# Designing a nanobody against a TonB family protein

The target, a TonB family protein from Kordiimonadales (possibly a single domain of it): MSFFKVSGLKHLSALAVAGVLAATTVGVPGAMADVGAWRKAMVKHIIDKHIYPRSAIQQEVEGTAKVRLTIDRAGTIVTYEIVEPTGQAILDETIPQMLDRMNPVPPPPDDVPDSNLTFVLPLSWRLQ

The starting nanobody: EVQLVESGGGLVQAGGSLRLSCVASGIDISNGSMAWYRQPPGNERDWVATIWRESPEYADSVKGRFTVSRDNAKNTLYLQMNSLEPEDTATYYCWDFKGNIWGQGTLVTVSS

Structure prediction before any mutation:
Amino acid sequence: MSFFKVSGLKHLSALAVAGVLAATTVGVPGAMADVGAWRKAMVKHIIDKHIYPRSAIQQEVEGTAKVRLTIDRAGTIVTYEIVEPTGQAILDETIPQMLDRMNPVPPPPDDVPDSNLTFVLPLSWRLQ
Amino acid sequence: EVQLVESGGGLVQAGGSLRLSCVASGIDISNGSMAWYRQPPGNERDWVATIWRESPEYADSVKGRFTVSRDNAKNTLYLQMNSLEPEDTATYYCWDFKGNIWGQGTLVTVSS
Repeated sequence: MSFFKVSGLKHLSALAVAGVLAATTVGVPGAMADVGAWRKAMVKHIIDKHIYPRSAIQQEVEGTAKVRLTIDRAGTIVTYEIVEPTGQAILDETIPQMLDRMNPVPPPPDDVPDSNLTFVLPLSWRLQ
Repeated sequence: EVQLVESGGGLVQAGGSLRLSCVASGIDISNGSMAWYRQPPGNERDWVATIWRESPEYADSVKGRFTVSRDNAKNTLYLQMNSLEPEDTATYYCWDFKGNIWGQGTLVTVSS
């Protein structure tokens, strides 16, 4: 009987899942709880989409670039510009590819003001 | 067909000046990030200058001597190179950041 109660609670999750599914069809997907969680999701997203060319690894080429991004509330990259390239063409030419792979980014939470939807993103290539 | 075509390279004496052009066709280079890179003989292709709209940035080695600019009406990127030094000898390439497209390059040779 207590095990059925635990199973019933998991099946009551099905009722919450139905509510979540209704919310997901309205627009729940992509919203984050707070700015800190969103920043962490952004970092993970960038790491997952990073490109380190094999030829750059073989030549031991490292660097850091800065890209200014403007995103919308859905996380779509609306505009981007290169602020500071790595200075190495072999790395710099990967940046447009990485931005295409990153698009869209995790949607920002509502408490990120519109003025903060344009920000500088550092991209780093480092050998371990 | 999308392409970038550089021109204006040549042989010049140290202290001289050249103006490079990069004519774009098949793409609109207005308001996007464009850049100049150069490849000295036997070396890697290195960044020279970037322009976004009207905001230029330069490599330290060329600051004060080179000026990047853009004529949106002609769909053309320029590099004005003054006080040229033998170390500026290289093939110069333009690059369109958004399209990730390189030109074929124009050779600049600076003699002492």

The site spans a target strand (T79 to V83), a loop (P85, G87, Q88) and a helical stretch (A89, D92, E93, P96, Q97, D100). The binder's CDRs meet the strand and helix, while its framework meets the loop and helix. Numbering is sequential along each chain, not by an antibody scheme.

Nothing here is measured in a lab: all structures and outcomes are computed. Each trial mutates the binder and is compared with the parent sequence, the best design so far.

Trial 1. Q: Binder M34 in CDR1 has no steady target contact, while F97 in CDR3 packs against target Y80, E81, I82, I95, P96 and L99. Assume M34T+F97Y is introduced. Is binding predicted to drop? A: Yes, sharply, so the parent sequence stays. The variant has no reliable pose. Threonine may disturb the nanobody's core, or tyrosine's hydroxyl may fit poorly, but this pair cannot tell us which.

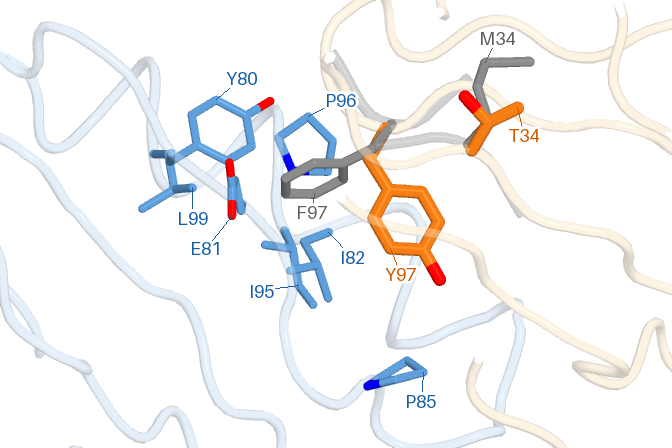
M34T+F97Y near target Y80, I82 and P96, with old side chains gray, new ones orange and target residues blue. Dashes in these pictures mark polar contacts in a single prediction; only those that persist from model to model count as bonds in the text.

Trial 2. Q: Binder S33 in CDR1 hydrogen-bonds to the backbone of target I82. Should I prioritize S33L? A: There is no particular reason to: predicted binding is about level, and the parent sequence stays. The pose shifts and leucine packs on target P85 and D92. Binder Y37 trades target A89 and D92 for E93, and binder R45 loses its backbone bond to A89. Gains and losses seem to cancel.

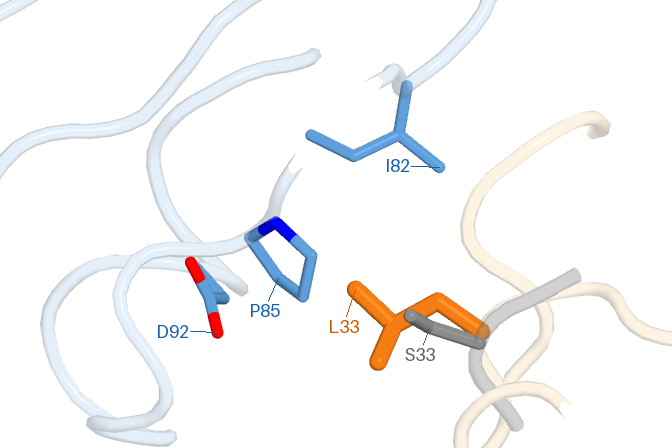
S33L with target I82, P85 and D92, the old binder laid onto the new pose.

Trial 3. Q: Binder K98 in CDR3 rests against target Y80. Does K98R hurt or help predicted binding? A: It hurts badly and is dropped. No convincing pose emerges. The charge is preserved, so arginine's broader tip may be the problem, though the contacts do not explain so large a loss.

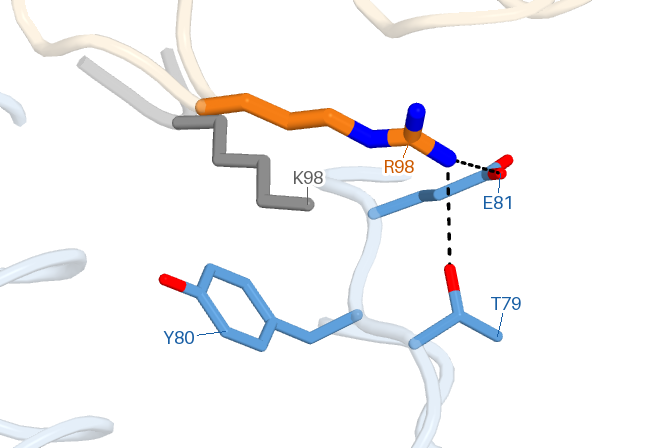
K98R beside target T79, Y80 and E81.

Trial 4. Q: Binder W52 in CDR2 packs on and hydrogen-bonds to target E81, and K98 lies on target Y80. What does W52F+K98D do to the modelled interaction? A: It loosens it greatly, leaving the pose uncertain, and is discarded. Phenylalanine lacks tryptophan's hydrogen-bond donor, and aspartate adds negative charge near an acidic site. Either could contribute.

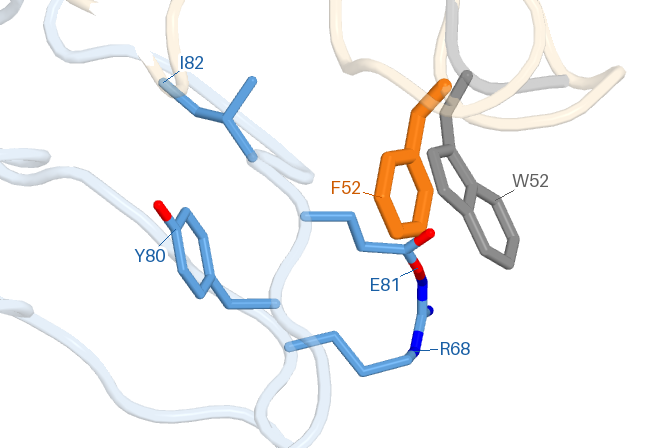
W52F near target R68, Y80, E81 and I82, the variant laid onto the earlier pose.

Trial 5. Q: Binder F97 bridges the target's strand and helix, and K98 touches target Y80. How would F97T+K98R change the interaction? A: It is predicted to weaken it greatly, so neither is kept. T97 bonds through its backbone to target Y80 but packs only on I82, while R98 just grazes Y80. Losing the ring probably costs packing, but K98R is already damaging alone.

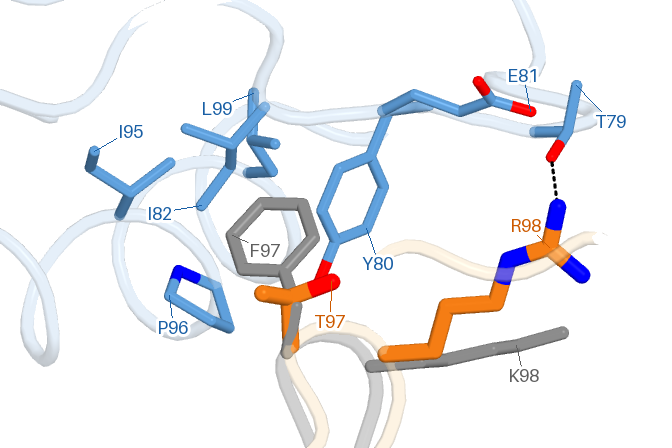
F97T+K98R with target Y80, I82, I95, P96 and L99.

Trial 6. Q: Binder T50 in CDR2 only brushes target I82 and P85. With T50P, is binding predicted to drop? A: Yes, steeply, and the parent sequence stands. Proline makes no steady contact. Binder E54 gains a salt bridge to target R68, but binder W52 loses its hold on target E81. Proline probably distorts the strand that positions CDR2.

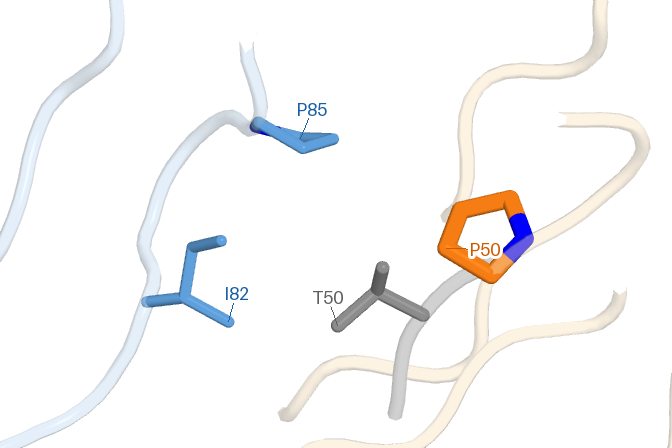
T50P beside target I82 and P85.

Trial 7. Q: Binder F97 covers target I82, P96 and their neighbours, with K98 against target Y80. Should I prioritize F97M+K98W? A: No, predicted binding falls a long way, and the pair is set aside. No dependable pose is found. Flexible methionine may replace a flat ring poorly, or tryptophan may crowd the strand.

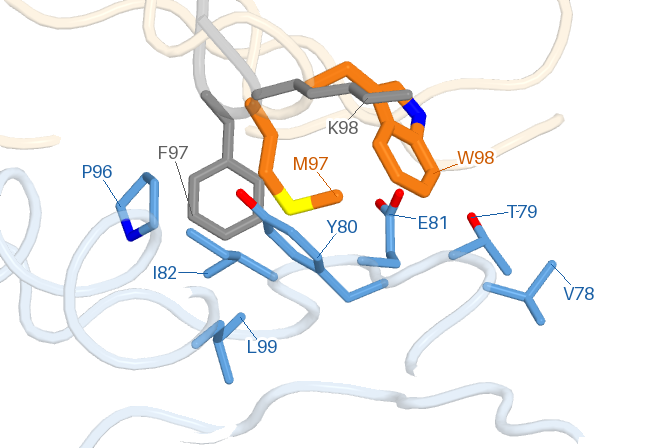
F97M+K98W near target Y80, I82, P96 and L99.

Trial 8. Q: Binder S33 bonds to the backbone of target I82, and T50 lightly touches target I82 and P85. Does S33I+T50I hurt or help? A: It is predicted to hurt severely and is not kept. The binder cannot be placed with confidence. Both hydroxyls vanish, and two bulkier branched side chains may crowd one patch, though neither is tested alone.

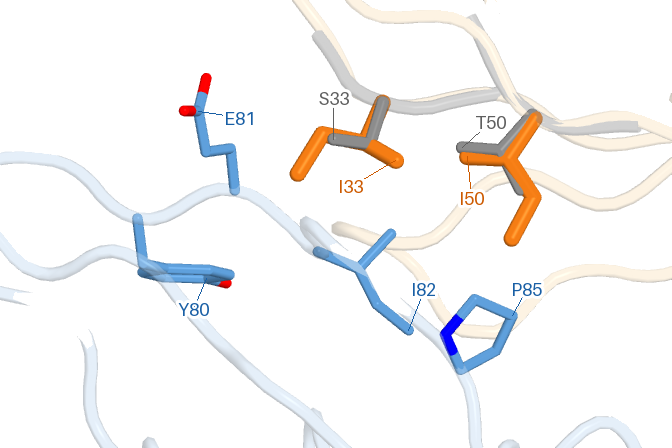
S33I+T50I near target I82 and P85, the variant laid onto the earlier pose.

Trial 9. Q: Binder W95 in CDR3 lies on target D92, E93 and P96. What does W95L do to the interaction? A: It is predicted to loosen it greatly, with no settled pose, so W95 stays. Leucine is probably too small to cover the helix face as the broad indole does.

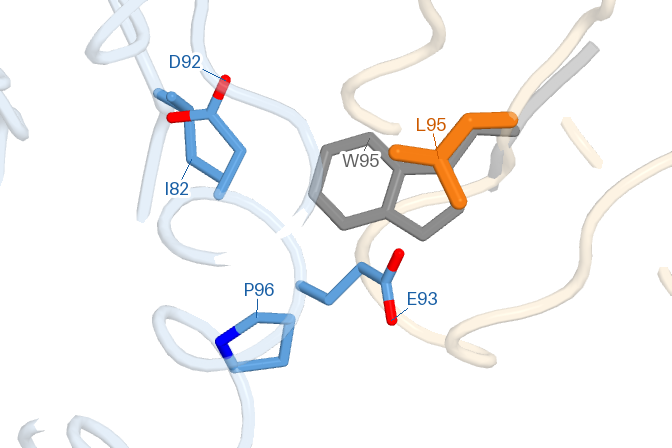
W95L with target I82, D92, E93 and P96.

Trial 10. Q: Binder S33 offers a hydrogen bond to target I82's backbone. How would S33R change the interaction? A: It is predicted to weaken it sharply and is dropped. No trustworthy pose remains. Since leucine is tolerated with a shift, arginine's length or partly buried charge is a likelier cause than the lost serine bond.

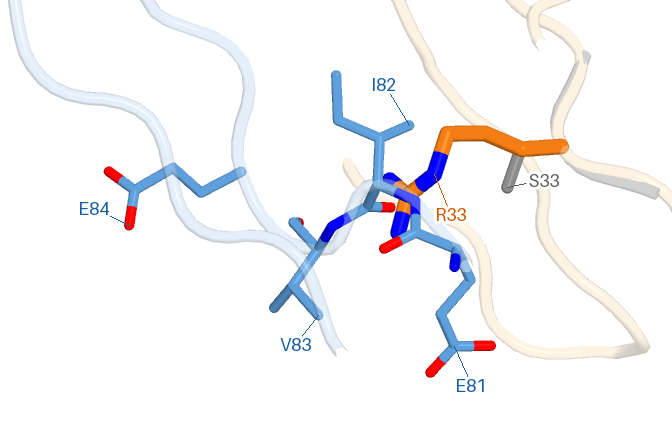
S33R near target E81, I82, V83 and E84, the variant laid onto the earlier pose.

Trial 11. Q: Binder N100 in CDR3 packs on target P96 and bonds to the backbone of target E93. Assuming N100Y, is binding predicted to drop? A: Yes, heavily, and the parent sequence is unchanged. The pose becomes uncertain. A rigid ring may fit poorly where a slim amide meets the helix.

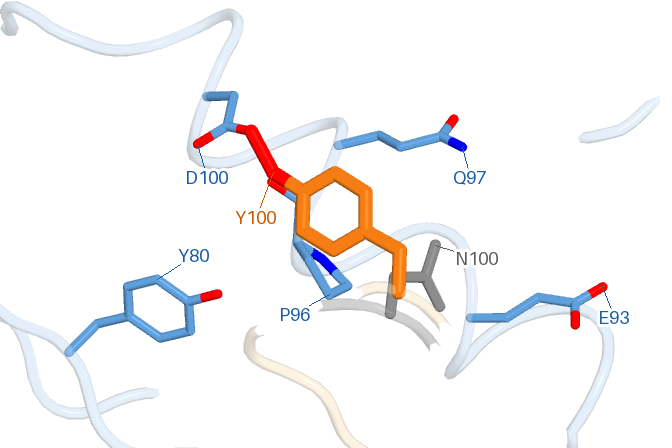
N100Y beside target E93, P96, Q97 and D100.

Trial 12. Q: Binder W52 packs on and bonds to target E81, while N100 touches target P96 and the E93 backbone. Should I prioritize W52Q+N100Q? A: Yes, predicted binding rises, and this becomes the parent sequence. Q52 packs on target E81 and bonds to the I82 backbone. Q100 keeps target P96 and bonds to target D100, plausibly thanks to its extra methylene. Binder F97 trades target Y80 for D92, and binder W95 loses target D92 and P96. Neither mutation can be credited alone.

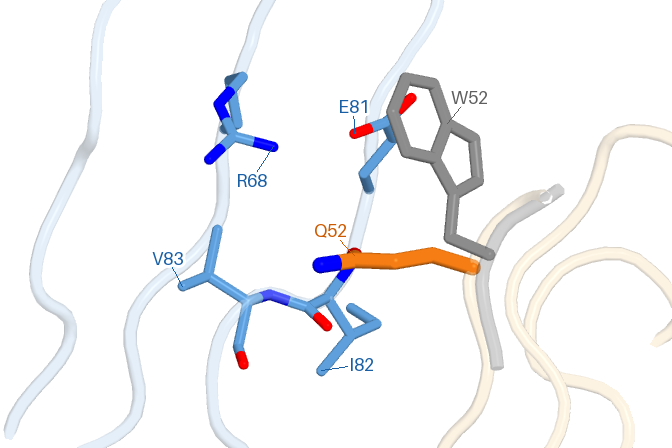
W52Q with target R68, E81, I82 and V83.

Trial 13. Q: Binder F97 now packs on target I82, D92 and P96. Does F97Y hurt or help? A: It helps predicted binding and is carried forward. Y97 keeps target I82 and P96, and binder W95 regains P96, although binder S33 loses I82. The hydroxyl may suit this partly polar surface, but no new bond shows why. The loss in trial 1 may therefore reflect M34T or the different background.

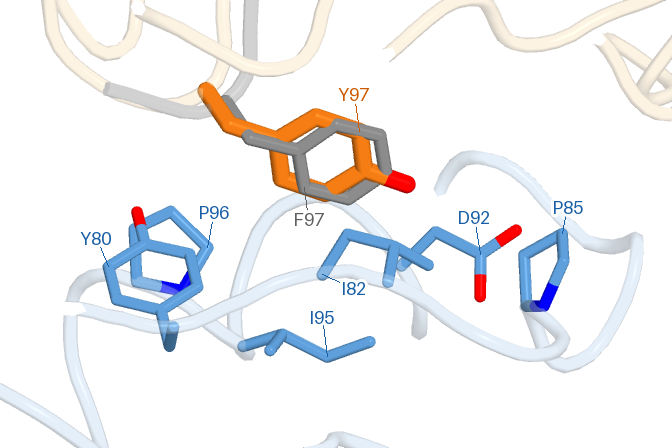
F97Y with target Y80, I82, D92 and P96.

Trial 14. Q: Binder Q52 packs on target E81 and I82 and bonds to the I82 backbone. What does Q52W do to the interaction? A: It is predicted to tighten it, giving a new parent sequence. Tryptophan packs on target Y80 and E81 and bonds to E81, while binder S33 recovers its contacts with target I82. The indole seems to combine broad packing with a donor, hinting that N100Q drove the gain in trial 12.

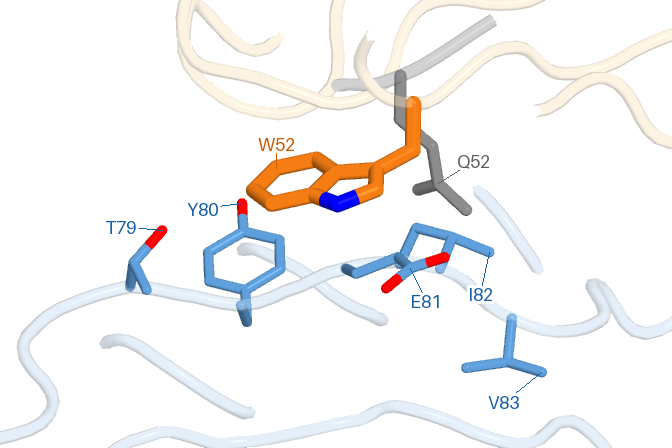
Q52W along target Y80, E81 and I82.

Trial 15. Q: Binder Y97 packs on target I82 and P96 and bonds through its backbone to target Y80. How would Y97P change the interaction? A: It is predicted to weaken it greatly, so Y97 stays. Proline retains only I82. Binder W95 gains target I82 and D92, but binder S33 loses I82 and W52 loses target Y80. Lacking both an aromatic ring and a backbone NH, proline probably cannot bridge strand and helix.

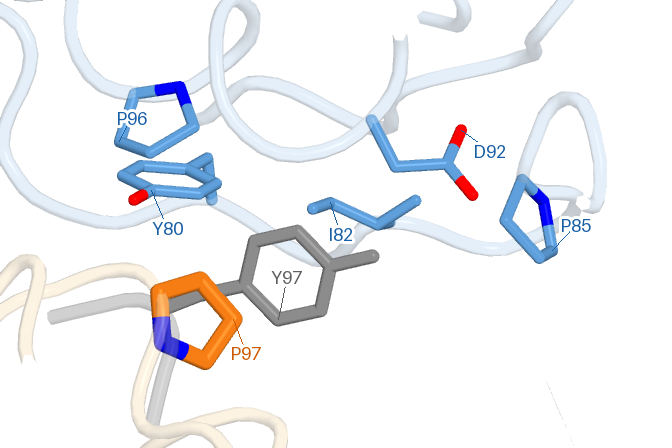
Y97P near target Y80, I82, D92 and P96.

Trial 16. Q: Binder N31 in CDR1 scarcely reaches target T79. If N31D is introduced, is binding predicted to drop? A: No, it stays about level, and the parent sequence is retained. Aspartate has no steady contact, and binder W52 swaps packing on target Y80 for a bond to its backbone. Position 31 seems too peripheral for the charge to matter much.

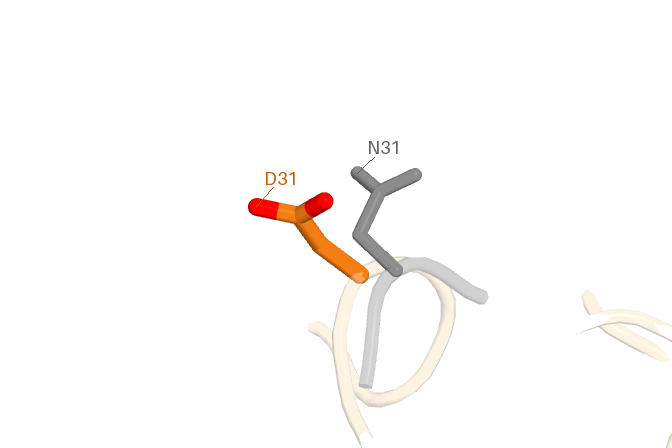
N31D, with no target residue close enough to draw.

Trial 17. Q: Binder W52 packs on target Y80 and E81 and hydrogen-bonds to E81. Should I prioritize W52L? A: No, predicted binding falls, and W52 stays. Leucine packs on target E81 and I82 but loses Y80 and the hydrogen bond. Like glutamine, it appears to supply only part of what tryptophan offers.

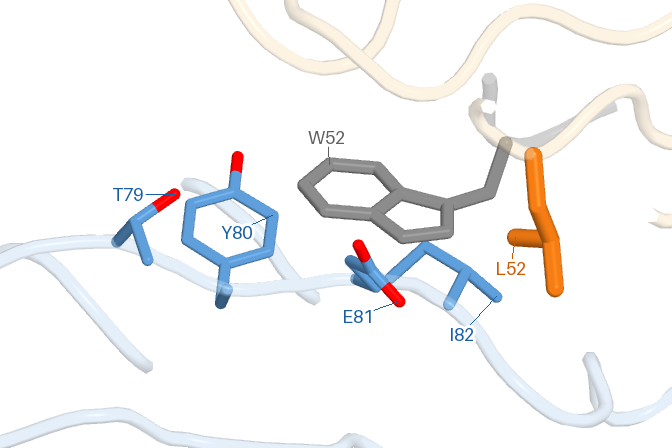
W52L beside target Y80, E81 and I82.

The best design is the one from trial 14, which differs from the start by F97Y+N100Q. It has a confidently modelled interface and is predicted to bind far better than the start.

Its sequence: EVQLVESGGGLVQAGGSLRLSCVASGIDISNGSMAWYRQPPGNERDWVATIWRESPEYADSVKGRFTVSRDNAKNTLYLQMNSLEPEDTATYYCWDYKGQIWGQGTLVTVSS

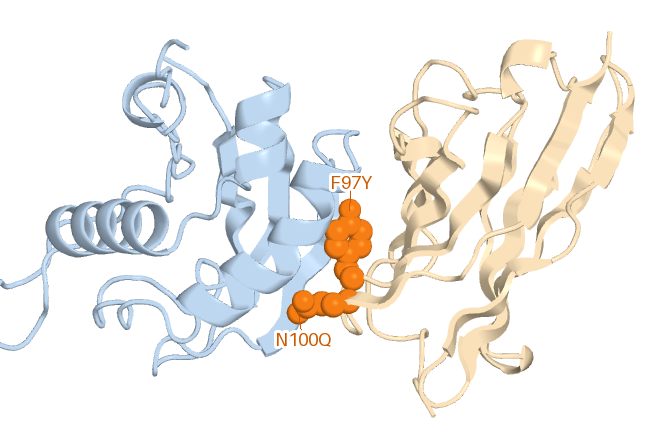
The final complex, with the target pale blue, the binder pale orange and the side chains that differ from the start as orange spheres.

The predictions favor a binder that grips the target's strand and helix together. On the strand, they favor tryptophan at binder 52, covering target Y80 and donating a bond to E81, with binder S33 bonding to the I82 backbone. Binder 97 is best filled by an aromatic ring spanning target I82 and P96, tyrosine once Q100 is present. On the helix, they favor the broad W95 over target E93 and P96, and a flexible amide at binder 100 that reaches target D100. Binder framework residues Y37, R45, W47 and W102 hold target P85, G87, A89, D92 and E93, though none is mutated here.

The predictions argue against proline at binder 50 or 97, arginine at 33, leucine at 52 or 95, and tyrosine at 100. They also favor keeping K98, since every variant replacing it fares much worse, even the one with only a conservative change to arginine.